Designing a nanobody against the enamine deaminase RidA

This site on the enamine deaminase RidA poses a mixed chemical problem. Aromatic and aliphatic side chains lie among glycines, which leave the backbone exposed, and several arginines sit nearby. A binder has to cover nonpolar surface while compensating any polar groups that it takes out of water. All structures and outcomes here come from computation, with nothing measured by experiment.

The target sequence is: MKILQPPDWAPPRGYANGMMTEMQAGSRLLFVSGQIGWNSQCEFETDDFGLQVAQALRNVVAVLAAGEARPEHIARMTWYVKDKAEYVGAYGAIGEHYRAIIGRHFPAMTAVEVADLVEPRAKVEIEVTAVVPPPR

The starting nanobody is: QVQLQESGGGLVQPGGSLRLSCAASGFTVRKSLMSWVRQAPGEGREWVSSILPDSGSVYYADSVKGRFTIARDNVKNTLYLLMDSLKSDDTAVYYCARYDLHDWDGDDSWGQGTQVTVSS

Co-folded model of the target and the binder:
Amino acid sequence: MKILQPPDWAPPRGYANGMMTEMQAGSRLLFVSGQIGWNSQCEFETDDFGLQVAQALRNVVAVLAAGEARPEHIARMTWYVKDKAEYVGAYGAIGEHYRAIIGRHFPAMTAVEVADLVEPRAKVEIEVTAVVPPPR
Amino acid sequence: QVQLQESGGGLVQPGGSLRLSCAASGFTVRKSLMSWVRQAPGEGREWVSSILPDSGSVYYADSVKGRFTIARDNVKNTLYLLMDSLKSDDTAVYYCARYDLHDWDGDDSWGQGTQVTVSS
Repeated sequence: MKILQPPDWAPPRGYANGMMTEMQAGSRLLFVSGQIGWNSQCEFETDDFGLQVAQALRNVVAVLAAGEARPEHIARMTWYVKDKAEYVGAYGAIGEHYRAIIGRHFPAMTAVEVADLVEPRAKVEIEVTAVVPPPR
Repeated sequence: QVQLQESGGGLVQPGGSLRLSCAASGFTVRKSLMSWVRQAPGEGREWVSSILPDSGSVYYADSVKGRFTIARDNVKNTLYLLMDSLKSDDTAVYYCARYDLHDWDGDDSWGQGTQVTVSS
């Protein structure tokens, strides 16, 4: 994948302004449905925002693995948060979880506050698009 | 080298006020996400307030909203927390923290902390 950065723009940190990949014969495009911070049995184990982010990210990785993909194949990530003050307040914890679960891969990202999420206990939902090149 | 030095803590009665200061060096406060985080004895760390780089948009935890004010002085390169209507639940060590908002490395720098004690 190739980072898209207009010349003379300030460098982004923690995201890319754009991501590009060439679609070769045998490339696979993966769509990961929005993941919320519940476990594999669809049960919330916490109401802590940072810990729900960690679980949502682990769920993203689990879905990618089912498609034989890894976090470095993520091209785009969209974060839907219920309360942007919680997001800002948890930024340190989010950074630690992100590095531990995704690694230092910073794709094209969006984070927005929404009026509500469909699941009442959900504080965050993370939607991912990934691209896996053909072998070799 | 990044350094953060908190000061202004002390003993106050309930309903009292304090102003905490965080003198910063080795980076520009205006260009960082700056936060106050507190830790009561035997508790985990609790986020208190943040101020965004550049715009200076401010955020508060619900437990302090309306009572605390975060501010920065870009000339003195200093972060402040003005605490009013203090309650016993506000007793904690208060830390100044710097995050790089655009790098998910999280809390890169913390000060030593300043003790705030609210008791009658």

Numbering is sequential along each chain and follows no antibody scheme. At the start, the binder's CDR3 loop sets W104 against target W79, Y91, I94, G95, Y98 and F106. In the same loop, Y99 rests on target G92, L101 meets target Y91, and D105 forms a salt bridge with target R104. Framework W47 and CDR2 Y59 cover the helical stretch from target K84 to G89. Every edit is made to the binder, on the best design so far, called the current lead.

Round 1 makes Y99→D and W104→Y in CDR3, and the variant is predicted to lose much of its affinity. The old tyrosine covers target G92 and the tryptophan lies in the hydrophobic pocket around target Y91 and I94. The variant cannot be placed reliably, so its contacts are unknown. Loss of nonpolar surface is a plausible cause, though neither edit can be singled out.

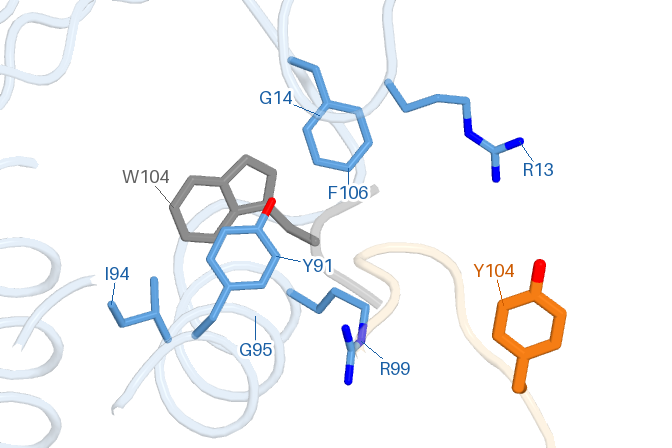
W104→Y overlaid on the earlier pose near target Y91, I94 and F106, with the old side chain gray, the new one orange and target residues blue. In every panel, a dashed line is a polar contact in that particular model; the description keeps to bonds found in a majority of the models.

Round 2 pairs S50→W in CDR2 with D103→Y in CDR3, and in the model it performs far worse than the current lead. Binder S50 only grazes target V88, as D103 does target R13, G14 and F106. No trustworthy pose emerges with the two rings in place. Perhaps a light contact does not mean there is room for a large side chain.

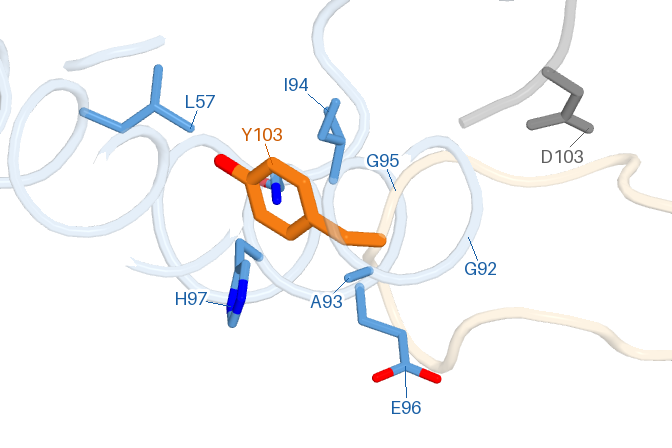
D103→Y overlaid on the earlier pose, with target G92, I94, G95 and E96.

Round 3 makes Y99→K and H102→S in CDR3, and we'd expect binding on par with the current lead's, so neither is kept. The lysine brushes target Y91 where the tyrosine covered target G92. The serine lacks the histidine's backbone hydrogen bond with target G14, and binder W104 leaves target W79. The contacts do not explain why these losses cost so little.

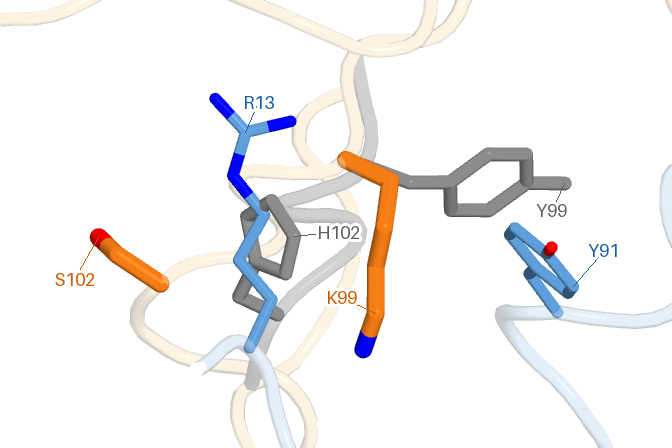
H102→S and Y99→K near target R13 and Y91, with the old binder overlaid on the new pose.

Round 4 makes H102→G and D103→S in CDR3, and the variant is predicted to gain affinity. The glycine gives up the backbone bond with target G14 and only skims target P12, R13 and G14. The serine retains just the light G14 contact of the aspartate. These contacts show no obvious gain, but smaller residues and glycine's flexibility may let the loop settle with less strain. Both edits are carried forward into the current lead.

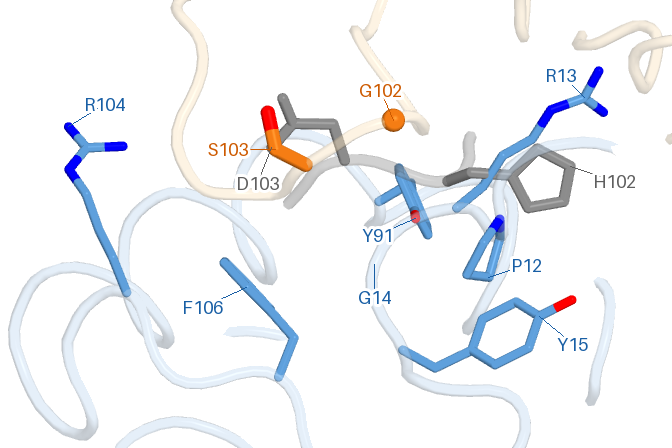
H102→G and D103→S with target P12, R13, G14 and F106.

Round 5 tries G102→Y and D105→S, and its computed performance matches the current lead's. Like the glycine, the tyrosine only skims the target loop at P12 and G14. The serine loses the aspartate's contact with target F106 but keeps the hydrogen bond to target R104, which comes from the binder's backbone and so needs no carboxylate. Neither edit is kept.

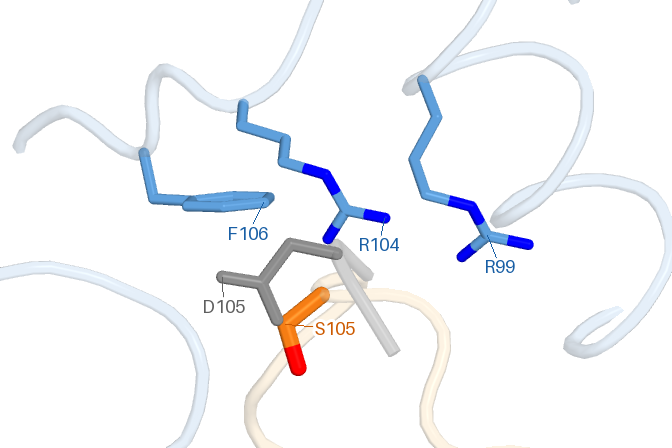
D105→S with target R99, R104 and F106.

Round 6 combines D54→Q in CDR2 with D105→E in CDR3, and we'd expect weaker binding than the current lead's. The neutral glutamine loses the salt bridge to target R13, while the longer glutamate reaches the backbone of target G14. New hydrogen bonds form elsewhere, but binder L52 and Y59 leave target V88, binder L101 leaves target R13, and binder R98 comes close to that same arginine. Lost packing and poorer charge pairing probably outweigh the gains.

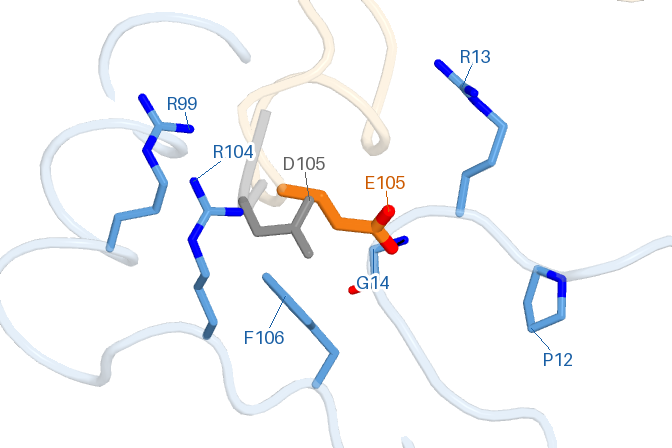
D105→E with target R13, G14, R104 and F106.

Round 7 makes L101→W, G102→D and G106→L in CDR3, and the variant is predicted to keep the current lead's affinity. The tryptophan stays on target R13 but lacks the leucine's contact with target Y91 and its backbone bond with target G14. The aspartate finds no lasting partner, and the new leucine lies against target R99, which the glycine hardly reached. Gains and losses may cancel, and the current lead stands.

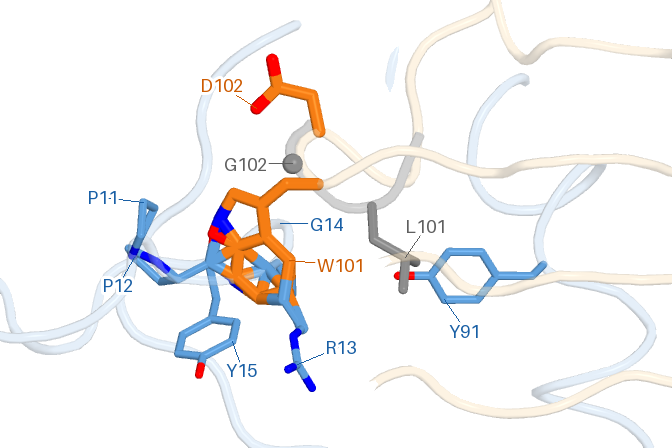
L101→W and G102→D with target P12, R13, G14 and Y91.

Round 8 joins L52→F in CDR2 with Y99→R and L101→W in CDR3, and in the model it performs far worse than the current lead. Beforehand, binder L52 covers target V88, Y99 covers target G92, and L101 bridges target R13 and Y91. The variant has no dependable pose. Since L101→W is tolerated in round 7, suspicion falls on the other edits or on their combined bulk.

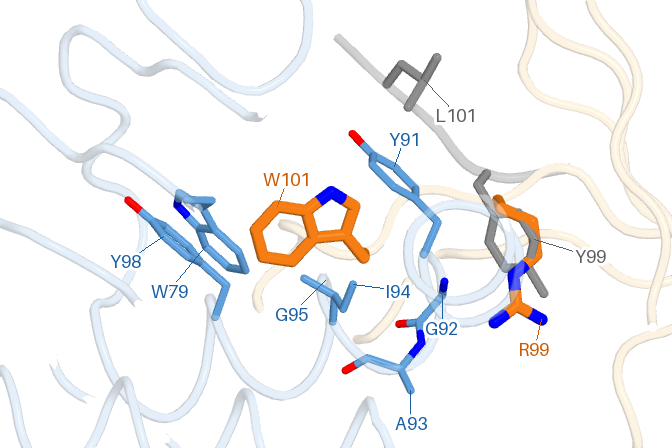
L101→W and Y99→R overlaid on the earlier pose, with target W79, Y91, G92 and I94.

Round 9 makes Y99→F and D105→S, and we'd expect binding about as strong as the current lead's. Phenylalanine covers target G92 as tyrosine does, suggesting that the hydroxyl is dispensable. A glycine in a helix offers an open patch that suits either ring. The serine again keeps the backbone bond to target R104 and lets go of target F106. Neither edit is adopted.

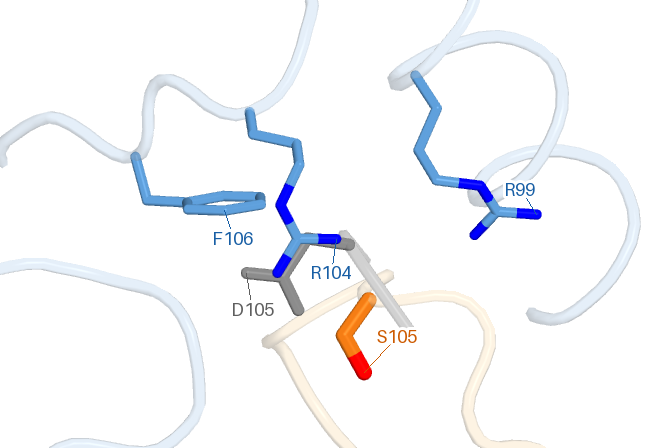
D105→S beside target R99, R104 and F106.

Round 10 makes Y99→S and G106→T, and the variant is predicted to lose a great deal of affinity. In the current lead, the tyrosine covers target G92 and the glycine sits lightly by target R99 and R104. The variant's placement is too uncertain to give contacts. Serine may be too short to reach the helix, or the branched threonine may distort the loop.

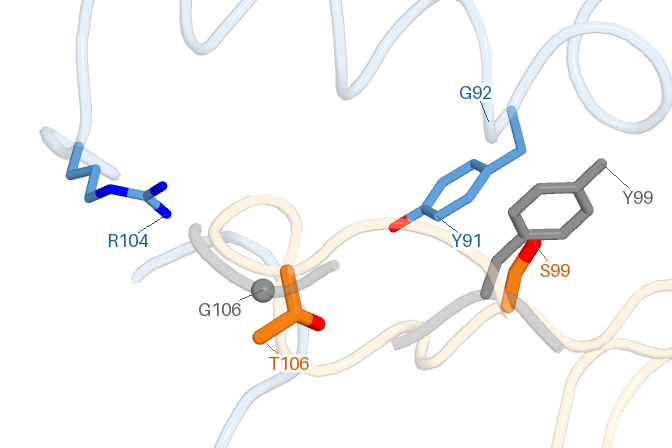
G106→T and Y99→S with target Y91, G92 and R104.

Round 11 makes D100→N, W104→F and D108→E in CDR3, and in the model it performs far better than the current lead. The phenylalanine gives up the tryptophan's contact with target F106 and its hydrogen bond to target Y91, but keeps the other pocket contacts and adds target Y87 and M109. Where binder D100 had no stable partner, N100 bonds through its backbone to target Y91. Binder E108, like the aspartate, remains near the negative charge of target E96.

Elsewhere, binder G102 gains a backbone bond to target Y91, S103 bonds to the backbone of target G14, and Y59 bonds to target K84, while L101 leaves target R13. The smaller ring may seat better and let the loop close around target Y91, although no edit is tested alone. All three are carried forward into the current lead.

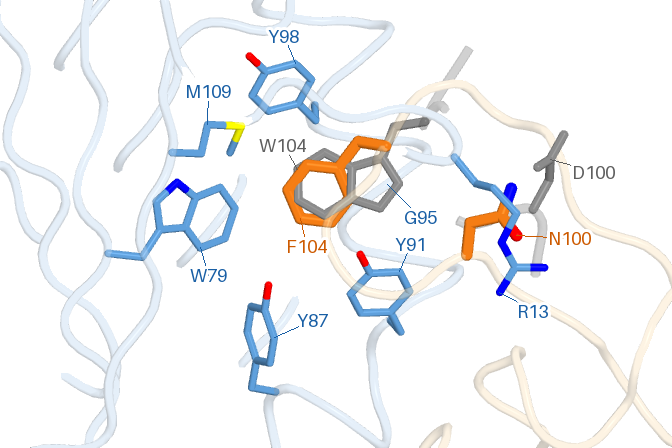
W104→F and D100→N with target W79, Y87, Y91, Y98 and M109.

Round 12 makes F104→Q and D105→E, and we'd expect weaker binding than the current lead's. Neither new residue holds a lasting contact, so the pocket is vacated and the backbone bonds to target R99 and R104 disappear. The binder shifts, gaining contacts at target R13 and G14 while losing others at target K84 and Y91. A polar amide is probably a poor substitute for a ring in this pocket.

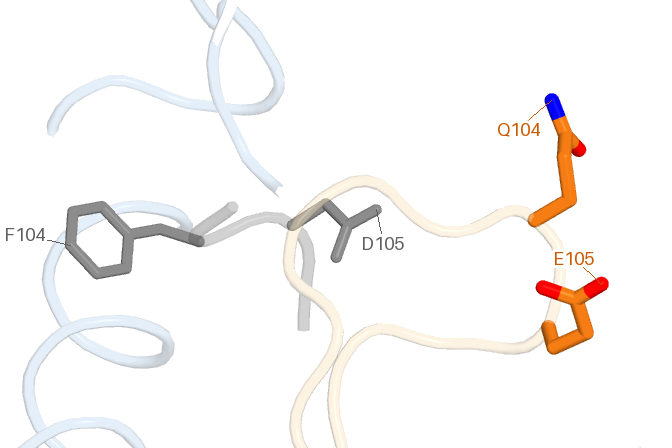
F104→Q and D105→E, with the old binder overlaid on the new pose and no target residues drawn.

Round 13 makes N100→A and F104→I, and the predicted affinity falls sharply. Isoleucine still meets target I94, G95 and Y98 but misses target W79, Y87, Y91 and M109. Alanine touches target R13 in place of the backbone bond to target Y91, which binder L101 also leaves. Hydrophobicity alone seems insufficient at binder position 104, where a short, branched side chain lacks a ring's reach.

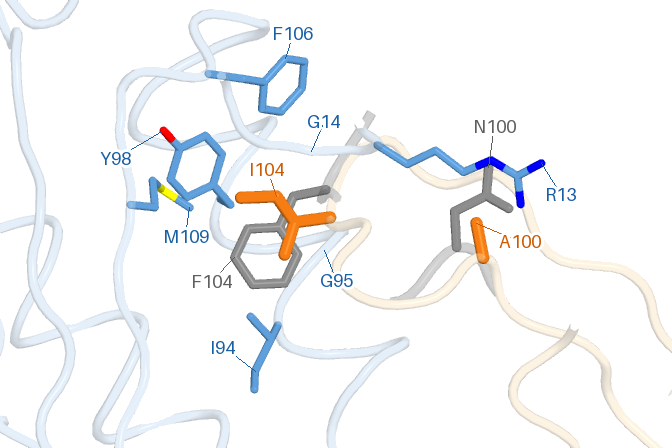
F104→I and N100→A with target R13, I94, G95 and Y98.

Round 14 makes F104→Y and G106→A, and its computed performance is far below the current lead's. The tyrosine trades the phenylalanine's pocket contacts for target F106 alone, while the alanine grazes target R99 as the glycine did. Binder W47 gains target A85, but hydrogen bonds to target K84 and Y91 are lost. The pocket may have no suitable partner for a buried hydroxyl at the ring's tip. That would also fit round 1, though both rounds carry a second edit.

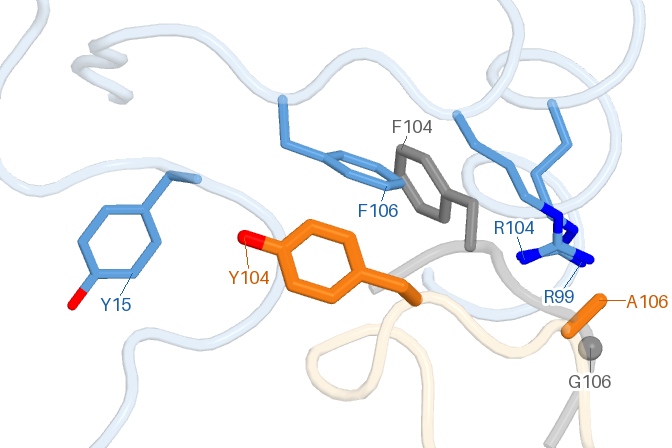
F104→Y and G106→A near target R99, R104 and F106, with the old binder overlaid on the new pose.

Round 15 pairs L33→Q in CDR1 with S50→D in CDR2, and we'd expect much weaker binding than the current lead's. The leucine lies against target Y91 and the serine just reaches target V88. No reliable pose is found for the variant, but placing an amide and a charge against this largely nonpolar patch would plausibly be costly.

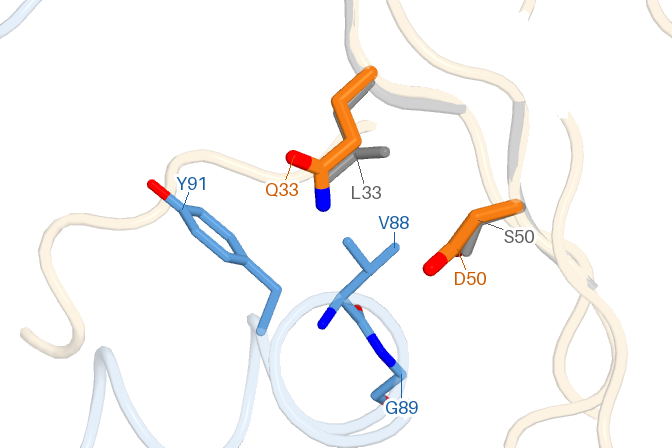
L33→Q and S50→D overlaid on the earlier pose, with target V88, G89 and Y91.

Round 16 combines K31→W in CDR1 with N100→E in CDR3, and a large loss of affinity is predicted. The lysine lies along target R13 and bonds to it through its backbone, whereas the tryptophan makes no lasting contact. The glutamate keeps the backbone bond to target Y91 and adds a salt bridge with target R13, but binder S103 loses its bond to target G14. The new charge pair apparently cannot make up for the disturbance along this target loop.

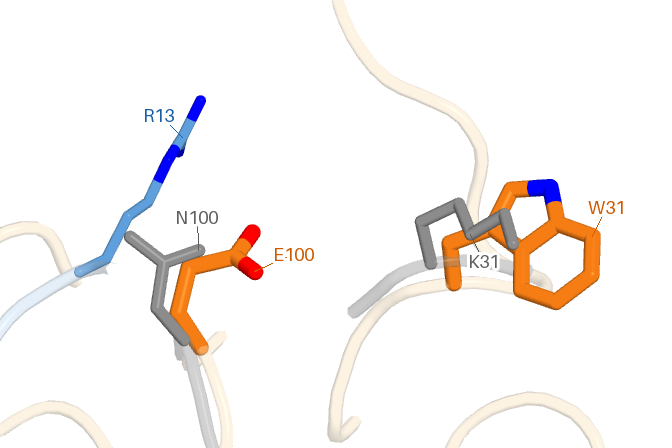
N100→E and K31→W with target R13.

Round 17 makes Y99→F, N100→H and F104→W, and in the model it performs far worse than the current lead. Binder F99 keeps the tyrosine's contacts with target Y91 and G92. The histidine bonds to target R13 and loses the backbone bond to target Y91, the tryptophan exchanges target W79 for F106, and binder S103 moves its packing from target G14 to R13. Since Y99→F is tolerated in round 9, the other two edits are the likelier causes.

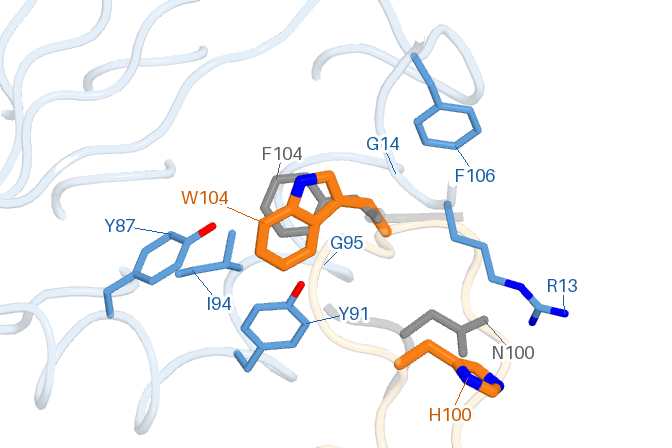
F104→W and N100→H with target R13, Y87, Y91 and F106.

The best design overall comes from round 11 and is predicted to bind far better than the starting nanobody. It carries H102→G, D103→S, D100→N, W104→F and D108→E, and its interface is modelled with confidence.

Its sequence is: QVQLQESGGGLVQPGGSLRLSCAASGFTVRKSLMSWVRQAPGEGREWVSSILPDSGSVYYADSVKGRFTIARDNVKNTLYLLMDSLKSDDTAVYYCARYNLGSFDGDESWGQGTQVTVSS

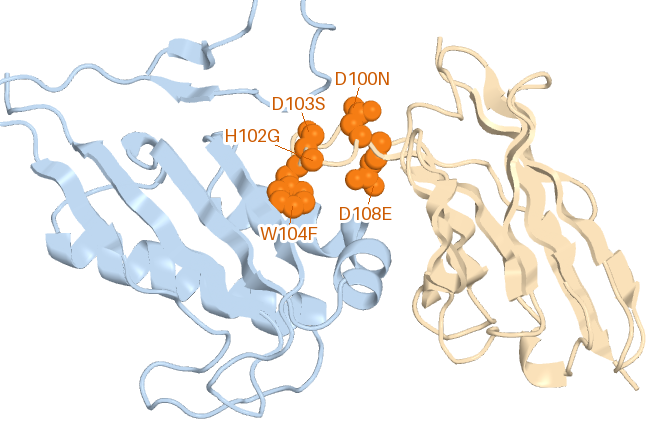
The whole final complex, with the target pale blue, the binder pale orange and side chains that differ from the start as orange spheres.

The predictions favor a binder built around target Y91 and the neighboring pocket of W79, Y87, I94, Y98 and M109. Phenylalanine at binder position 104 appears to suit that pocket best, with tryptophan workable in earlier leads. The favored loop has asparagine at 100 and small residues at 102 and 103, all offering backbone hydrogen bonds to target Y91. Around it, binder L33 and L101 supply nonpolar cover for target Y91, a ring at 99 lies over target G92, and W47, L52 and Y59 hold the helical stretch from target K84 to G89. At the edges, binder K31 engages target R13, and position 105 bonds to target R104 through its backbone with either aspartate or serine.

The predictions disfavor variants with tyrosine, glutamine or isoleucine at binder position 104, short polar residues at 99, bulk or charge at 50, or a polar residue at 33. They also disfavor gaining contacts with target R13 at the expense of those with target Y91. Because every round changes several residues, these preferences are inferences from combinations of edits.